Q: The target is chorismate dehydratase from Planctomycetota, possibly a single domain of it.

Target sequence: MTRLGAVSYLNTKPLIHGLKEALGPGDSLTLNLPSRLASQLRSGELDVALIPSVEYFRGDGYQIVSDAAIACRGPVWSVRLVSRVPVKNIRRLALDEGSRTSAAMVRVLLWQMYGLKPQTTVLSMEQSPESVDADAVLIIGDRAMHPERGIYNEIWDLGDRWCRYTETPFVFAMWVARPGINTEGLVDILQRCRDGGVEAMESIAQTHAAAHGLTNEDLYRYFAENLHFQLGNAELEGLRRFREGCASLGLLDTKTTGSTQPTPGSTQQTTERID

Starting minibinder: EIDLEEMDQLLLEMWQELIETGDEELRKYFRKAKDLFLEIVRTGDEEIVRKFYETYEEWKEYRRRKR

A: All structures and binding effects here are computed, and none has been measured.

Q: What does Asp8→Trp/Lys34→Ile/Phe37→Leu do to the binder?

A: Asp8, on helix 1, forms salt bridges with target Arg161 and Arg164. On helix 2, Lys34 pairs with target Glu167 and hydrogen-bonds to the backbone of Arg164 and Tyr165, while Phe37 grazes Tyr114. Predicted affinity falls sharply, and the mutant cannot be placed reliably. Losing charges on both helices is a plausible cause.

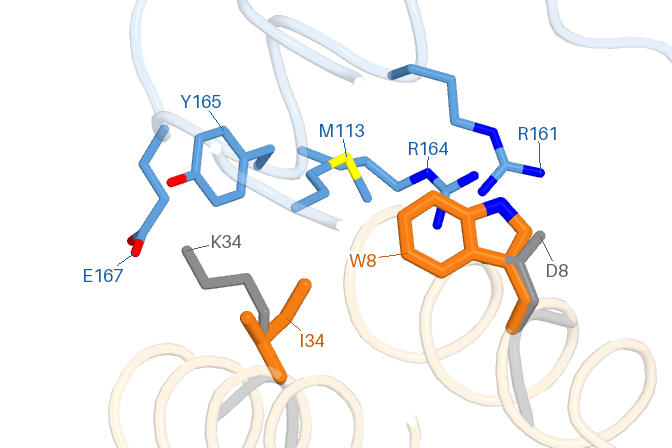
Asp8→Trp/Lys34→Ile overlaid on the earlier pose near target Arg161, Arg164 and Glu167, with old side chains gray, new ones orange and the target blue. Dashes in these pictures mark polar contacts in a single prediction; the text goes by what most predictions agree on, which may be fewer bonds.

Q: And Lys34→Ile alone?

A: This isolates the lysine that links target Glu167 with the nearby backbone. The mutant is expected to be a much weaker binder, with an uncertain pose. Isoleucine has neither a charge nor a side-chain hydrogen-bond donor, which probably explains the loss.

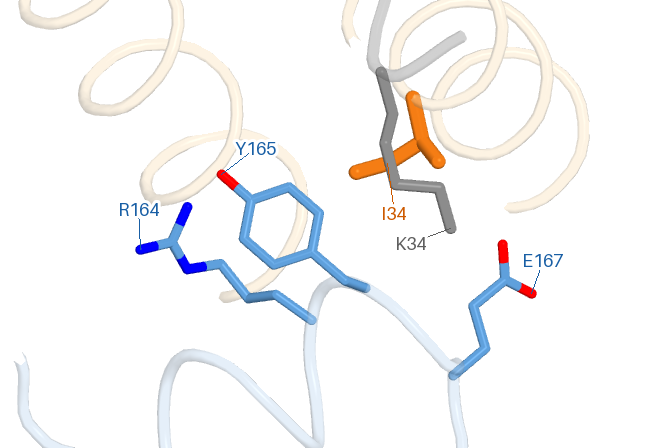
Lys34→Ile beside target Arg164, Tyr165 and Glu167.

Q: What about Arg31→Asn/Lys34→Asp/Arg42→Thr, all on helix 2?

A: Arg31 and Lys34 both pair with target Glu167, and Arg42 brushes Gln112 and Met113. Predicted affinity drops steeply, and no dependable pose emerges. The mutations remove positive charge facing Glu167 and add an aspartate likely to repel it.

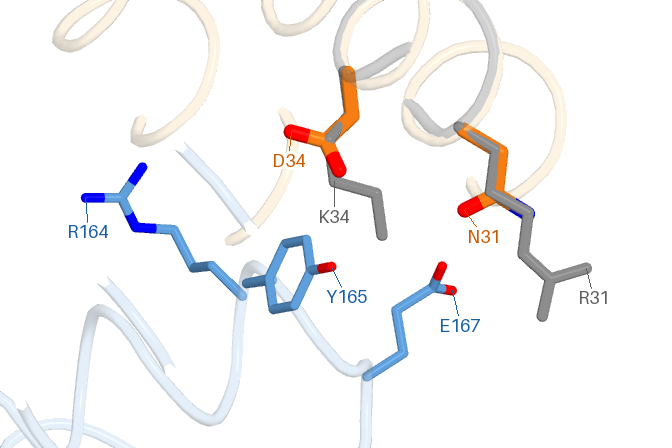
Arg31→Asn/Lys34→Asp overlaid on the earlier pose by target Arg164, Tyr165 and Glu167.

Q: How does Leu4→Arg/Trp15→Asp/Val41→Thr fare?

A: Leu4 rests against target Lys88, Trp15 against Cys163, Arg164 and Glu167, and Val41 against Tyr114. A far weaker binder is predicted, its placement unresolved. Trading nonpolar surface for polar groups may be responsible, especially with aspartate near Glu167, but the mutations cannot be separated.

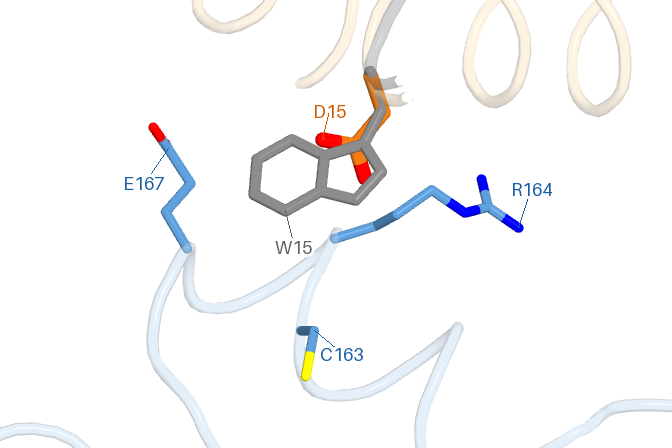
Trp15→Asp overlaid on the earlier pose by target Cys163, Arg164 and Glu167.

Q: What happens with Leu12→Met/Lys34→Met/Arg42→Ala?

A: Leu12, on helix 1, lies against target Arg164, Lys34 bonds to Glu167 and the backbone, and Arg42 skims Gln112 and Met113. Predicted affinity falls a long way, leaving the pose in doubt. Methionine has roughly lysine's reach without its charged tip, so length alone seems insufficient at 34, though the other mutations may contribute.

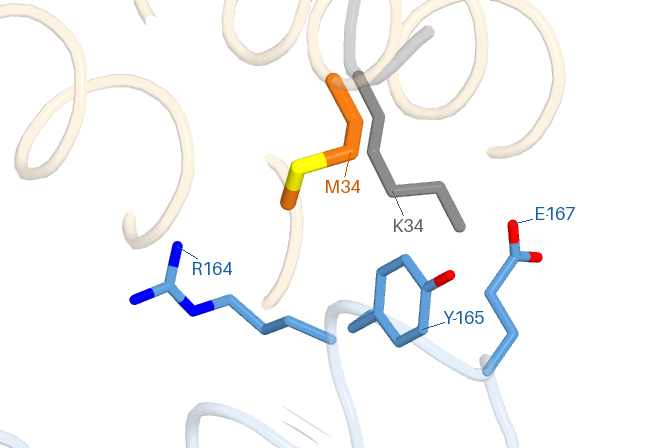
Lys34→Met beside target Arg164, Tyr165 and Glu167.

Q: What does Leu12→Glu do?

A: It replaces the leucine lying against target Arg164. Predicted affinity holds about level, so the starting design stays. Glu12 keeps that contact but sits near the target's negative Asp160. Any attraction to the arginine may be offset by this repulsion.

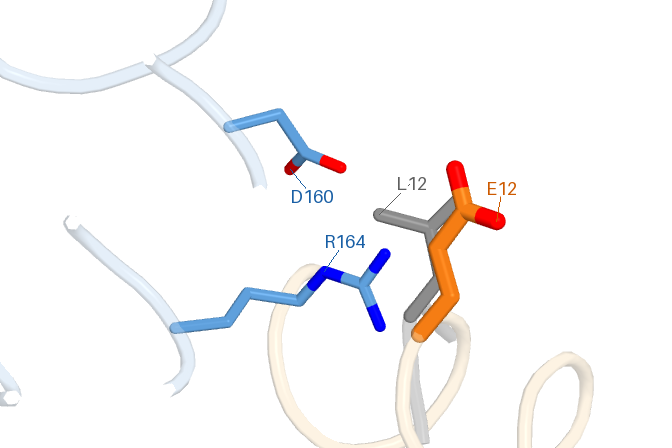
Leu12→Glu with target Asp160 and Arg164.

Q: And Leu11→Gln/Leu12→Tyr/Arg31→His?

A: Leu11 grazes target Arg164, Leu12 lies against it, and Arg31 leans on Glu167 and pairs with its charge. This is expected to be a weaker binder. Gln11 still grazes Arg164, Tyr12 contacts Asp160 and Arg164, and His31 hydrogen-bonds to Glu167. The lost salt bridge is a reasonable suspect, though not isolated here.

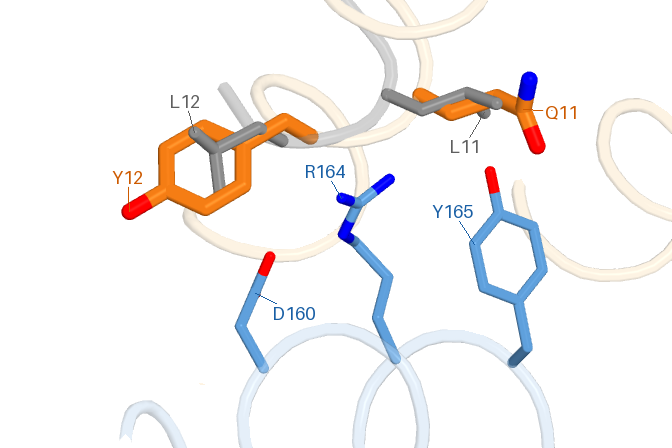
Leu11→Gln/Leu12→Tyr near target Asp160, Arg164 and Tyr165.

Q: What about Leu12→Lys?

A: Again the leucine against target Arg164 is replaced. Predicted affinity rises, making this the best design so far, and Lys12 is carried forward. Its only contact here is still Arg164, so contacts alone do not explain the gain. A positive charge may suit the nearby Asp160.

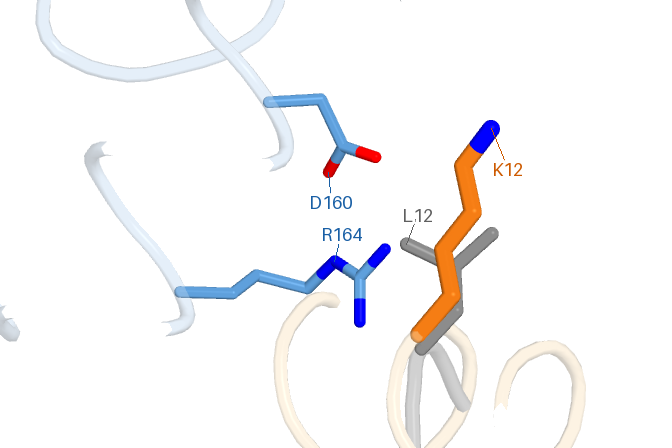
Leu12→Lys with target Asp160 and Arg164.

Q: On that design, what does Glu5→Asp/Asp8→Ile/Phe30→Tyr do?

A: Glu5 brushes target Asn153, Asp8 pairs with Arg161 and Arg164, and Phe30, on helix 2, sits against Arg164 and Glu167. Predicted affinity drops heavily, and the binding position is unclear. Isoleucine cannot replace the aspartate's salt bridges, a likely cost, although the other mutations may also matter.

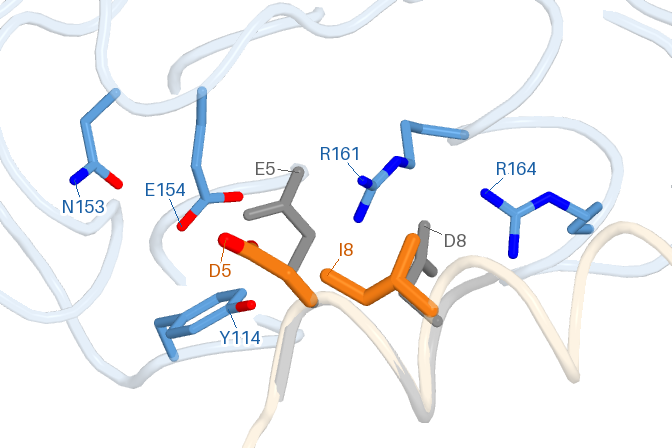
Glu5→Asp/Asp8→Ile overlaid on the earlier pose near target Asn153, Arg161 and Arg164.

Q: How about Leu11→Gln/Arg27→Gln/Lys34→Phe?

A: Leu11 lightly meets target Arg164. Arg27 and Lys34 pair with Glu167, and Lys34 also rests on Tyr165 and bonds to the backbone. The mutant is expected to bind far more weakly, without a trustworthy pose. Stripping positive charge from around Glu167 is the likely reason.

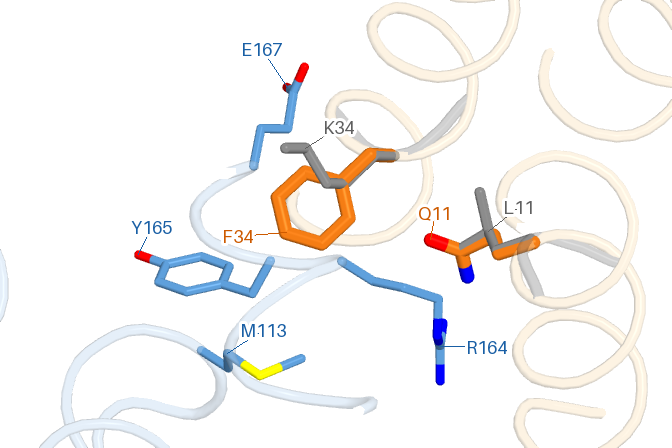
Leu11→Gln/Lys34→Phe overlaid on the earlier pose near target Arg164, Tyr165 and Glu167.

Q: And Leu4→Phe/Asp8→Phe/Lys34→Phe?

A: Leu4 now only skims target Lys88, while Asp8 holds Arg161 and Arg164, and Lys34 holds Glu167 and the backbone. Predicted affinity falls drastically, and the mutant finds no clear placement. Aromatic bulk apparently cannot stand in for these charge pairs.

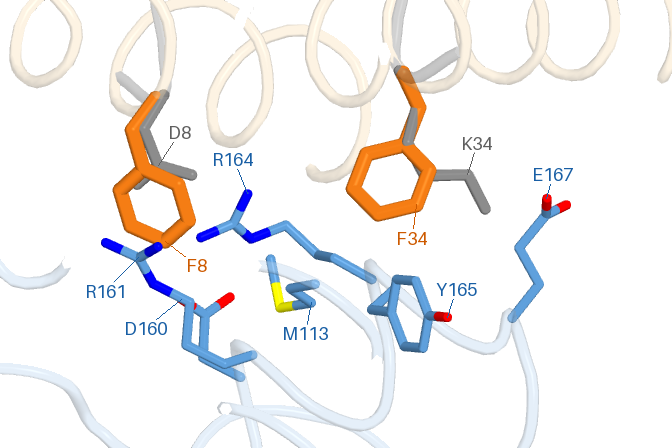
Asp8→Phe/Lys34→Phe overlaid on the earlier pose near target Arg161, Arg164 and Glu167.

Q: What comes of Asp8→Glu/Leu11→Gln/Arg42→Gln?

A: Asp8 bridges target Arg161 and Arg164, Leu11 grazes Arg164, and Arg42 brushes Met113. A much weaker binder is predicted. Glu8 keeps Arg161 and hydrogen-bonds to Tyr114 but loses Arg164, which Gln11 still grazes, and Gln42 makes no lasting contact. Binder Arg31 also stops leaning on Glu167, and Lys34 loses its bond to the Arg164 backbone. The longer acid may shift the interface, though it is not tested alone.

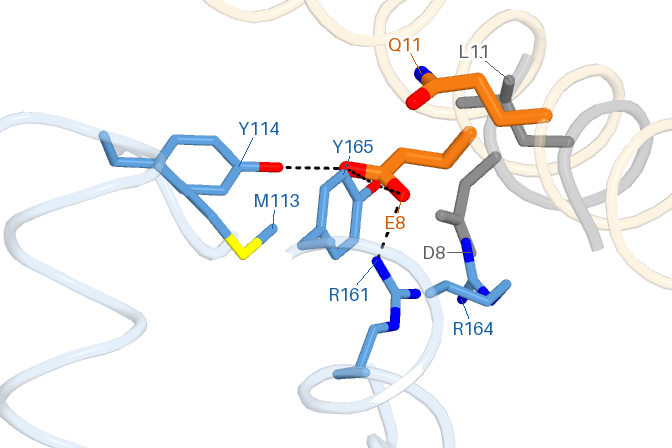
Asp8→Glu/Leu11→Gln near target Tyr114, Arg161 and Arg164.

Q: What does Glu17→Ala/Asp35→Ala/Trp59→His do?

A: These sit on helices 1, 2 and 3 respectively, and none consistently touches the target. Predicted affinity rises, and all three mutations are carried forward in the best design so far. The new residues stay clear of the target too, so their contacts offer no explanation. Alanine may stabilize the helices, but no single mutation can be credited.

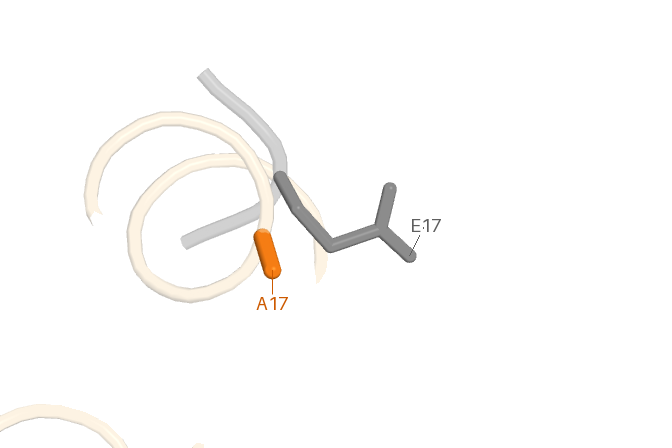
Glu17→Ala, with no target residue close enough to draw.

Q: What about Arg67→Gln?

A: Arg67 ends the binder chain and has no regular contact with the target. Predicted affinity is essentially unchanged, and the mutation is not kept. Gln67 makes no contact either, suggesting this charge matters little.

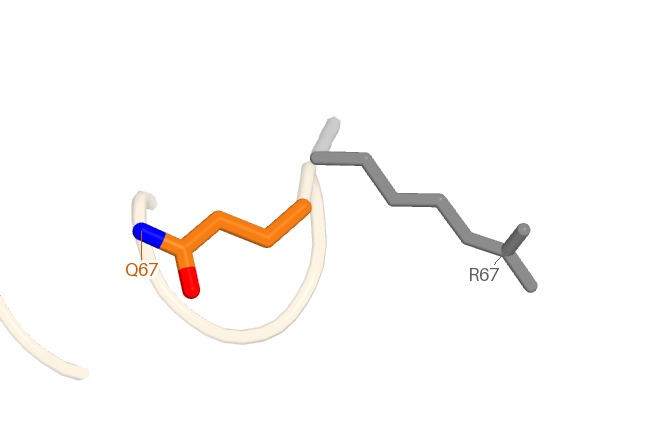
Arg67→Gln, with no target residue within drawing range.

Q: And Arg42→Lys?

A: In the best design so far, Arg42 hydrogen-bonds to the backbone of target Gln112. The mutant is expected to bind about equally well, and arginine stays. Lys42 merely brushes Met113, so the hydrogen bond appears dispensable.

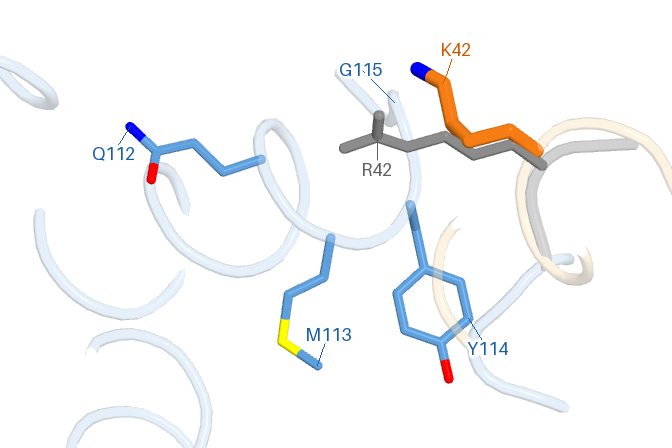
Arg42→Lys near target Gln112, Met113 and Tyr114.

Q: How does Ile40→Val fare?

A: Ile40, on helix 2, does not reliably reach the target. Predicted affinity hardly moves, so isoleucine is retained. Val40 also stays out of contact. Elsewhere, binder Asp8 settles against target Arg161, Glu5 nears the like-charged Glu154, and Arg42 loses its bond to Gln112. These shifts may be minor or may cancel.

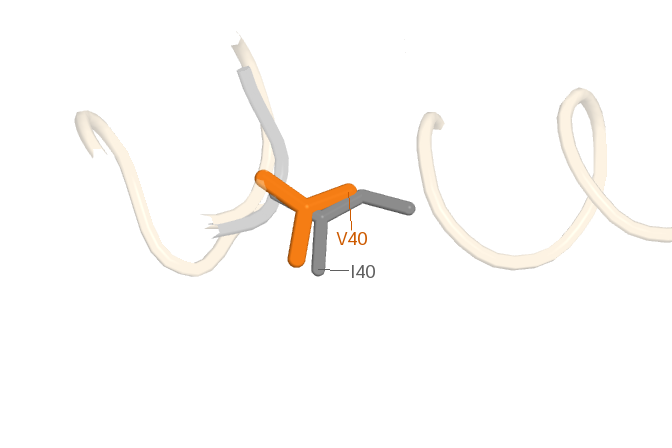
Ile40→Val, with no target residue near enough to show.

Q: What does Arg31→Met do?

A: Arg31 lies along target Glu167 and forms a salt bridge with it. Predicted affinity falls sharply. Met31 only grazes the glutamate, which suggests the charge is needed even with binder Arg27 and Lys34 still present.

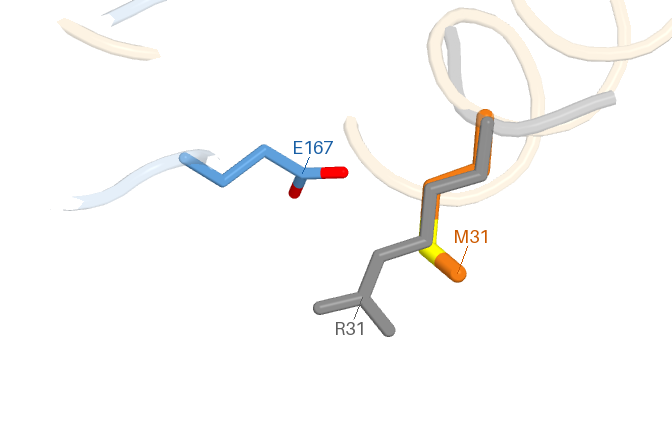
Arg31→Met beside target Glu167.

Q: Which design is best overall?

A: The one carrying Leu12→Lys/Glu17→Ala/Asp35→Ala/Trp59→His. It is expected to be a much stronger binder than the start, and its interface is predicted with confidence. In this complex, Lys12 forms a salt bridge with target Asp160, while lying against the like-charged Arg164.

Final sequence: EIDLEEMDQLLKEMWQALIETGDEELRKYFRKAKALFLEIVRTGDEEIVRKFYETYEEHKEYRRRKR

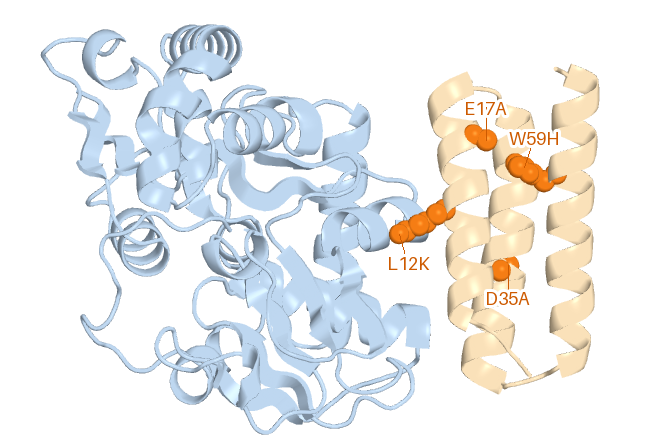
The whole final complex, with the target pale blue, the binder pale orange and side chains that differ from the start as orange spheres.

Q: What does this target want from a binder?

A: The predictions favor matched charges along the target's Asp160 to Glu167 stretch. Binder Arg27, Arg31 and Lys34 surround Glu167, with Lys34 also bonding to the target backbone. Single mutations support the need for Arg31 and Lys34. They also favor lysine at 12, near Asp160, over leucine or glutamate. A short acid at 8 appears to suit Arg161 and Arg164, though that evidence comes from combined mutations.

The favored design also keeps aromatic Trp15 and Phe30 against target Arg164 and Glu167, and nonpolar Leu38 and Val41 against the patch formed by Met113, Tyr114 and Tyr165, none of them tested alone. Conservative swaps at binder positions 40 and 42 are tolerated, as is glutamine at 67, and changes away from the interface can help. The predictions argue against removing or reversing the positive charges facing Glu167, and against hydrophobic replacements at 8, 31 or 34.